# Nanobody design against a Chloroflexota DUF1330 protein

The target was a DUF1330 domain-containing protein from Chloroflexota, possibly a single domain of the full protein. Its binding site combined helical surfaces with a strand and the loop leading into it. All structures and effects described here were predicted, and none came from binding measurements.

Target sequence: MSSLYELKYDELLAEFDRYVIEHPEFVSQVPDGALIVLVDNNDPEFSRHSLDISRRYHLHDDTPDRPVVYVDVGELAPARSRLIRPRVVSAPIQLAHV

Starting nanobody (VHH): QVKLEESGGGLVQAGRSLRLSCAASEHSQKIRLMGWFRQAPGKERESVAVILSDTGAASYADSVKGRFTISRDNAKKTLYLQMNSLKPEDTAVYYCAALVSFPVPFHSWGQGTQVTVSS

Co-folded model of the target and the binder:
Amino acid sequence: MSSLYELKYDELLAEFDRYVIEHPEFVSQVPDGALIVLVDNNDPEFSRHSLDISRRYHLHDDTPDRPVVYVDVGELAPARSRLIRPRVVSAPIQLAHV
Amino acid sequence: QVKLEESGGGLVQAGRSLRLSCAASEHSQKIRLMGWFRQAPGKERESVAVILSDTGAASYADSVKGRFTISRDNAKKTLYLQMNSLKPEDTAVYYCAALVSFPVPFHSWGQGTQVTVSS
């Protein structure tokens, strides 16, 4: 159960990083010292788990008024392979030693 | 926690170059993205350049494309901004920022380094 959460969260972080590269103004909109929490309104169990982790962090947080920014990931575009024209090849002669 | 310290600012003539550095302290947190931002007097802080730590993919504000280059030296844990063909409108305080992994807090900006470009 926690590994499924971690897998989804890691995938969403990768997509979030790609979004930030295309929209770098987002970083300047985040308050200094803020905790960024990804949530998914279409997946309440995932979102509840994210909120629970955020709450546990705040219980032991040495900063009492830390801002929290919630980012609803919304709907994802359909997944697509990033491979461009993969090819079947013979074993390259030099591959074994490089 | 990650601490960021900028350096390399100063007064330069238009058309000249500067190189800014941002040193990141030793840390256990994974930095996913780093960037340079700037704030001119009376204006909002704006993005200048950002770079993904894993891939090195970078994005630039339109006003600096072709003139500025962001880069990272993993061995020194240092972020750079090479600023060429400087213009008076580049005058600002330049800040370094880093985005780290959840659930660790997004670290605040560095203290900033002043860049002043005279005509």

Numbering runs sequentially along each chain, without an antibody scheme. Mutations always refer to the binder, and each variant was made from, and compared with, the best design so far.

## 1. L33F

L33F, in CDR1, gave a poorer predicted binder. The leucine had rested against V20 and I21 on a target helix, whereas the phenylalanine variant could not be placed reliably. A rigid ring may have been too bulky for this hydrophobic patch.

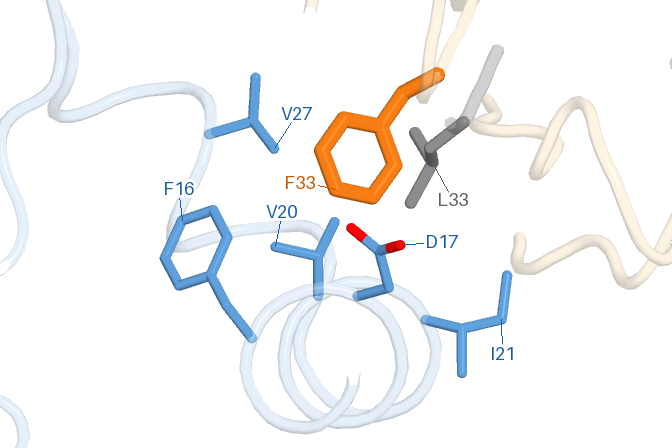
L33F near target F16, D17, V20, I21 and V27, with the old side chain gray, the new one orange and target residues blue. Dashes in these pictures mark polar contacts in a single prediction; the discussion ignores those that don't recur across predictions.

## 2. L52W

With L52W in CDR2, the nanobody was a poorer predicted binder. Leucine had touched target D17 and I21. The complex became uncertain with tryptophan, possibly because the large indole lacked room beside the helix.

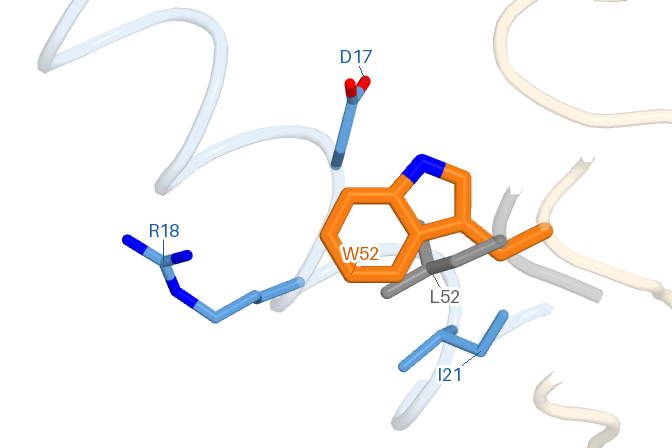
L52W beside target D17, R18 and I21.

## 3. S59D

The CDR2 mutation S59D made a poorer predicted binder. The serine had contacted target I21 and hydrogen-bonded to its backbone. No dependable binding mode emerged for aspartate, which cannot normally donate a hydrogen bond to a backbone carbonyl as a hydroxyl can.

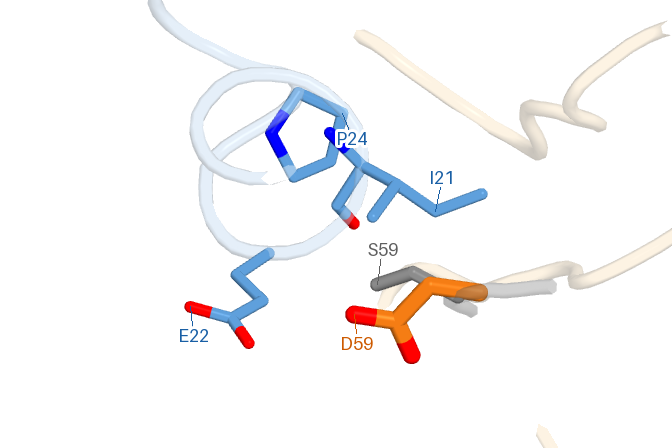
S59D with target I21, E22 and P24.

## 4. V50T

V50T, also in CDR2, was a poorer predicted binder. Valine had sat against target I21 and P24, and the threonine variant had no well-defined placement. Since the two residues are similar in shape, the likely cost was putting a hydroxyl against nonpolar side chains.

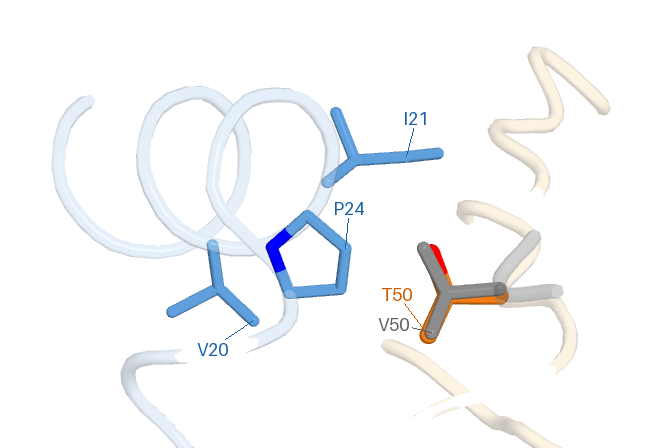
V50T next to target V20, I21 and P24.

## 5. F102W

F102W, in CDR3, yielded about as good a predicted binder as the starting design and was not kept. The phenylalanine had made no consistent contact with the target. The tryptophan variant's position was uncertain, so the tie said little about what this site could accept.

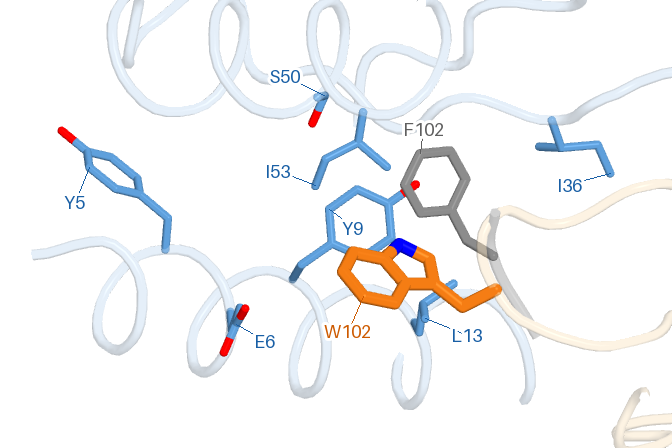
F102W with target Y5, E6, Y9, L13, I36, S50 and I53.

## 6. R32Y

The CDR1 variant R32Y proved a poorer predicted binder. Arginine had lain against target L13 and D17, forming a salt bridge with the latter. Tyrosine gave no trustworthy complex, and the loss of that charge pairing was a plausible cause.

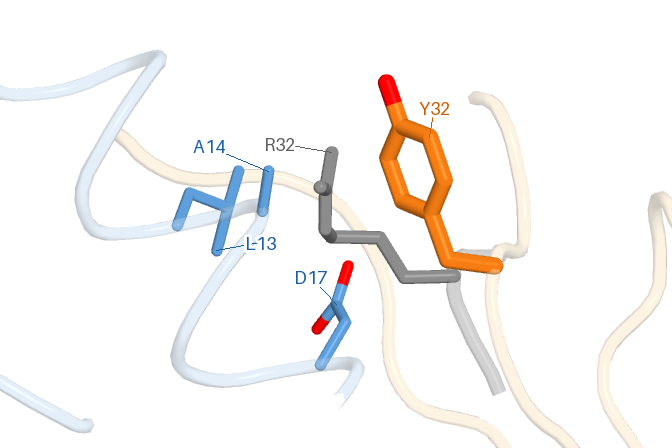
R32Y alongside target L13, A14 and D17.

## 7. L33E

A poorer predicted binder resulted from L33E. Glutamate replaced the leucine that covered target V20 and I21, and the binding mode was left unresolved. A carboxylate would suit neither that nonpolar patch nor the target's nearby D17. Together with L33F, this suggested a need for a moderately sized aliphatic side chain.

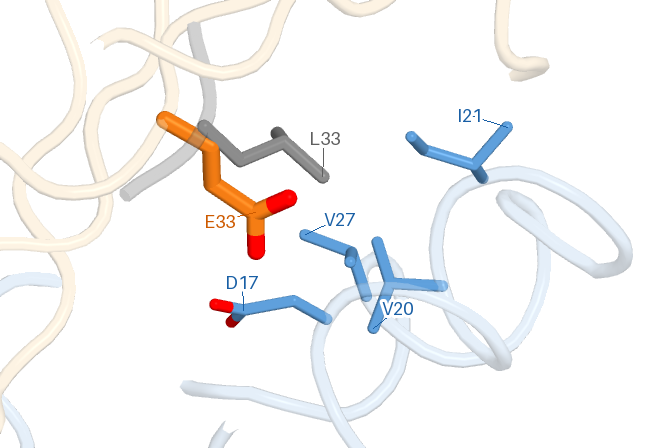
L33E near target D17, V20, I21 and V27.

## 8. F106Q

F106Q, in CDR3, produced a better predicted binder and became the best design so far. Phenylalanine had only grazed the target from G33 to I36. Glutamine settled against target G33 and L35 and hydrogen-bonded to the G33 backbone, suggesting that an amide suited this stretch of main chain better than a ring.

Elsewhere, binder L33, F37 and V104 gained contacts with target D17, P24 and L35, respectively. Binder P103 left target I53, while binder W109 lost its contact with target V27 and its hydrogen bond to D32.

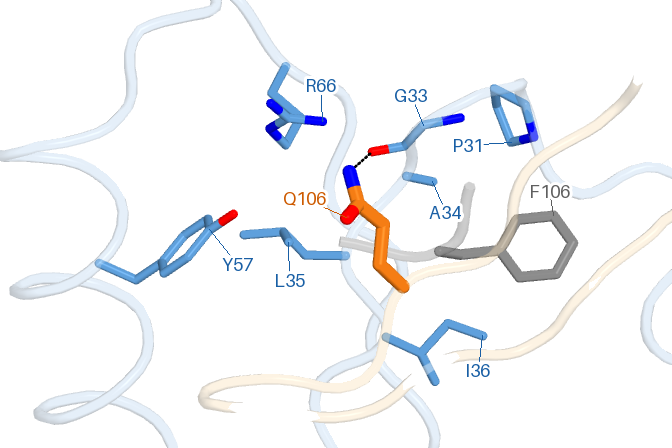
F106Q with target P31, G33, A34, L35, I36, Y57 and R66.

## 9. S108G

Introducing S108G into CDR3 left a far poorer predicted binder, with no credible placement on the target. The serine had merely brushed target D32 and G33, so its contacts did not explain the size of the loss. Glycine may have made the base of the loop too flexible.

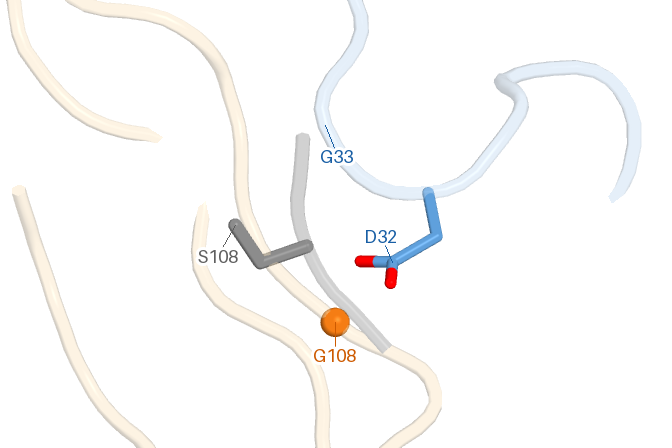
S108G beside target D32 and G33.

## 10. V104E

The CDR3 mutation V104E gave a far poorer predicted binder. Valine had nestled against target L35 and Y57, but the glutamate variant could not be modelled with confidence. Placing a charge against these largely nonpolar side chains probably cost hydration without offering a compensating partner.

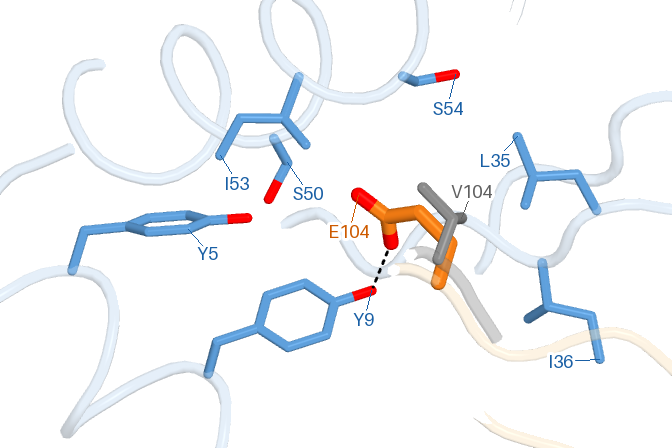
V104E among target Y5, Y9, L35, I36, S50, I53 and S54.

## 11. V104L

V104L was neither a clearly better nor a clearly poorer predicted binder, and valine stayed. Leucine preserved the contacts with target L35 and Y57 and also reached I53. The site apparently tolerated a larger aliphatic group, although the extra reach brought no evident benefit.

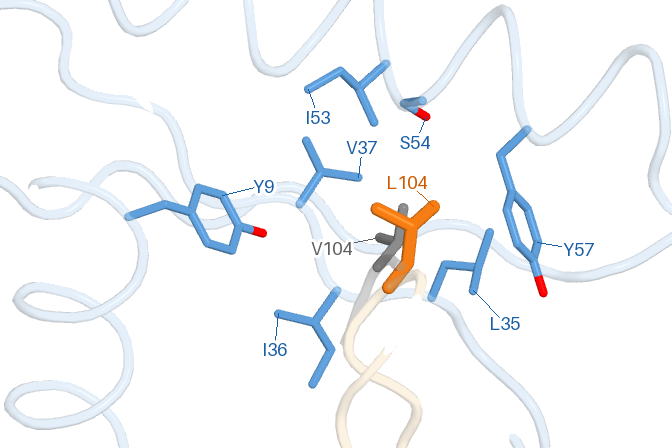
V104L among target Y9, L35, I36, V37, I53, S54 and Y57.

## 12. P105I

With P105I in CDR3, the design was a poorer predicted binder. Proline had touched target Y9 and L13 and made a main-chain hydrogen bond with I36. Isoleucine retained that bond and the L13 contact, leaving Y9 to reach target F16, I36 and L38.

Binder V104 gained a contact with target S54, and binder Q106 a hydrogen bond to target Y57. However, binder L33 lost target D17, and framework residue F37 lost target P24 and S28. The β-branched side chain may have been accommodated at the expense of the fit elsewhere.

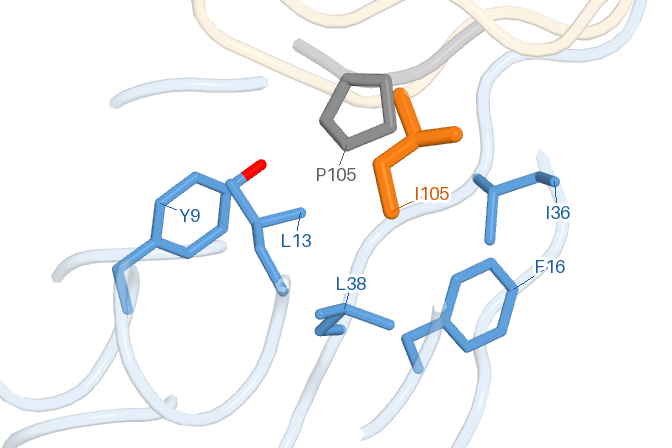
P105I with target Y9, L13, F16, I36 and L38.

## 13. V50I

V50I turned out a poorer predicted binder. Isoleucine touched target I21 and P24 just as valine had, but binder L52 lost contact with target D17. The added carbon may have nudged CDR2 away from the helix. Alongside V50T, this pointed to a position sensitive to both size and polarity.

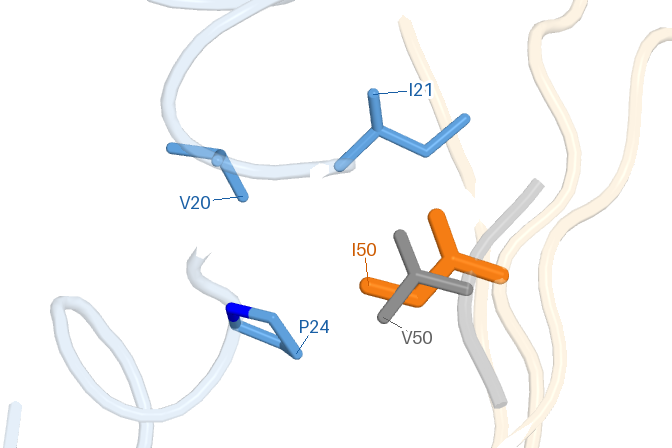
V50I next to target V20, I21 and P24.

## 14. P105L

P105L made a better predicted binder and was carried forward with F106Q. Leucine gave up proline's contact with target Y9, kept L13 and the main-chain hydrogen bond with I36, and added packing against F16, I36 and L38. Binder L33 again lost target D17.

Isoleucine had reached the same residues, so hydrophobic contact alone could not explain the gain. Leucine branches farther from the backbone and may have fitted with less disturbance, as binder F37 kept its contacts this time.

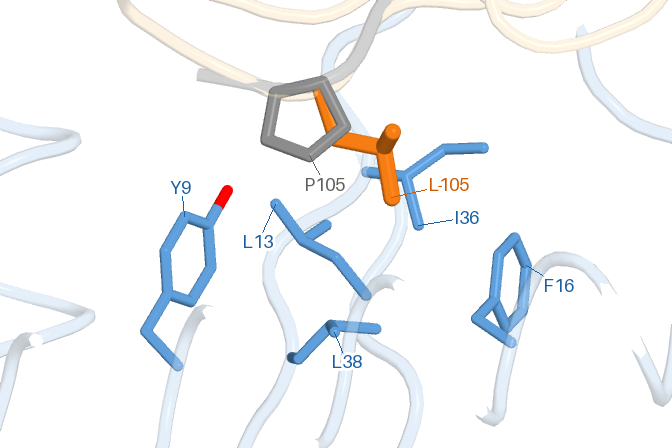
P105L with target Y9, L13, F16, I36 and L38.

## 15. H107S

H107S, in CDR3, was a comparable predicted binder to the best design so far and was not adopted. Histidine had leaned on target V27 and V30. Serine instead hydrogen-bonded to the backbone of target P31, G33 and A34, while the main-chain bonds with G33 and A34 persisted.

Binder L99 shifted from target F16 to V20, and binder W109 regained target V27. Binder F37 and L105 lost target P24 and L38, respectively. The new polar contacts seemed roughly to offset the lost packing.

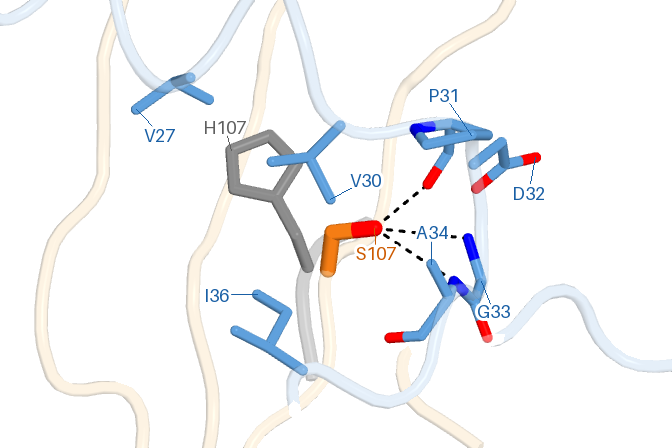
H107S near target V27, V30, P31, D32, G33, A34 and I36.

## 16. S101H

A better predicted binder came from S101H in CDR3, and the mutation was retained. Serine had made no lasting contact with the target. Histidine lay against target Y9 and L13 and hydrogen-bonded to Y9. Its polar ring probably helped by reaching a tyrosine that the binder's position 105 no longer touched.

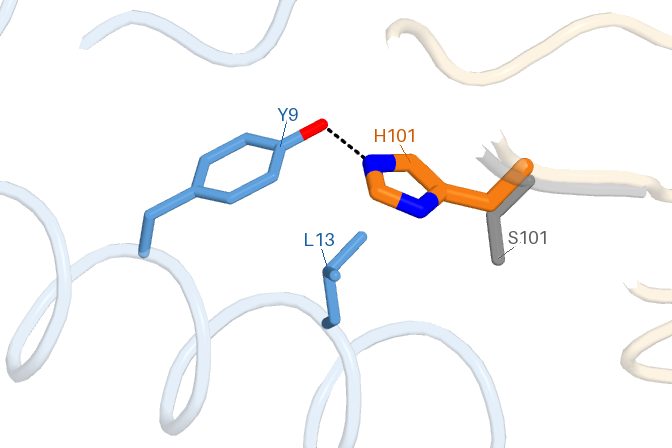
S101H beside target Y9 and L13.

## 17. L52S+V104I

L52S+V104I was a better predicted binder and became the best design so far. In CDR2, leucine's contacts with target D17 and I21 shrank to a glancing touch of I21 by serine. In CDR3, isoleucine kept valine's contacts with target L35 and Y57 and added S54. Binder Q1 picked up target G33, and binder L33 gained target D17 and I21.

The smaller serine may have let L33 approach the helix, or isoleucine may have filled its site more fully. Neither mutation was tried alone, so the gain belonged to the pair.

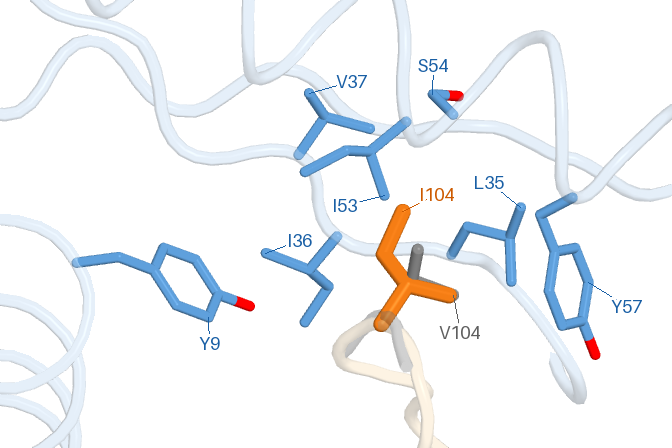
V104I among target Y9, L35, I36, V37, I53, S54 and Y57.

## Final design

The overall best design carried L52S+S101H+V104I+P105L+F106Q. It was a far better predicted binder than the starting nanobody, and its interface was modelled with confidence.

Final sequence: QVKLEESGGGLVQAGRSLRLSCAASEHSQKIRLMGWFRQAPGKERESVAVISSDTGAASYADSVKGRFTISRDNAKKTLYLQMNSLKPEDTAVYYCAALVHFPILQHSWGQGTQVTVSS

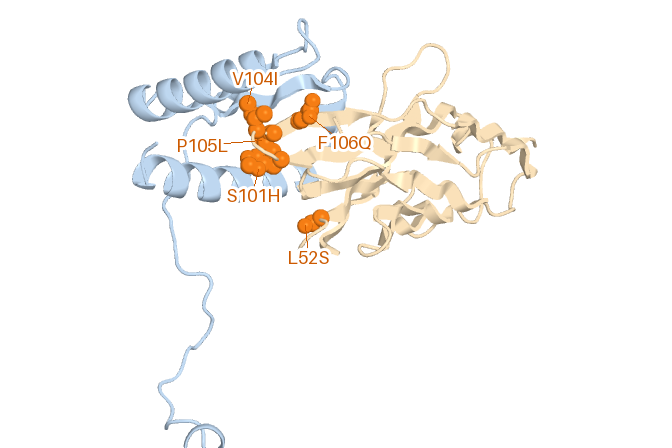
The whole final complex, with the target pale blue, the binder pale orange and side chains that differ from the start as orange spheres.

## What the predictions favored

Along the target helix bearing D17, V20 and I21, the predictions favored the binder's original R32 for its salt bridge, L33 and V50 for compact nonpolar packing, and S59 for its hydrogen bond to the backbone. Binder position 52 accepted serine, at least together with V104I.

In CDR3, they favored histidine at 101 against target Y9, an aliphatic residue at 104 against target L35 and Y57, leucine at 105 among target L13, F16, I36 and L38, and glutamine at 106 beside the target G33 backbone. Binder positions 105 and 107 paired their main chains with the target strand, and 107 accepted either histidine or serine. The framework also contributed, with F37, S47 and W109 covering the target from P24 to D32, and Q1 hydrogen-bonding to target D32 and R66, though none of these binder residues was varied.

The predictions argued against acidic residues at binder positions 33, 59 and 104, the aromatic replacements tried at 32, 33 and 52, and glycine at 108. Shape mattered even among similar side chains: threonine and isoleucine both fell short of valine at 50, and isoleucine was no substitute for leucine at 105.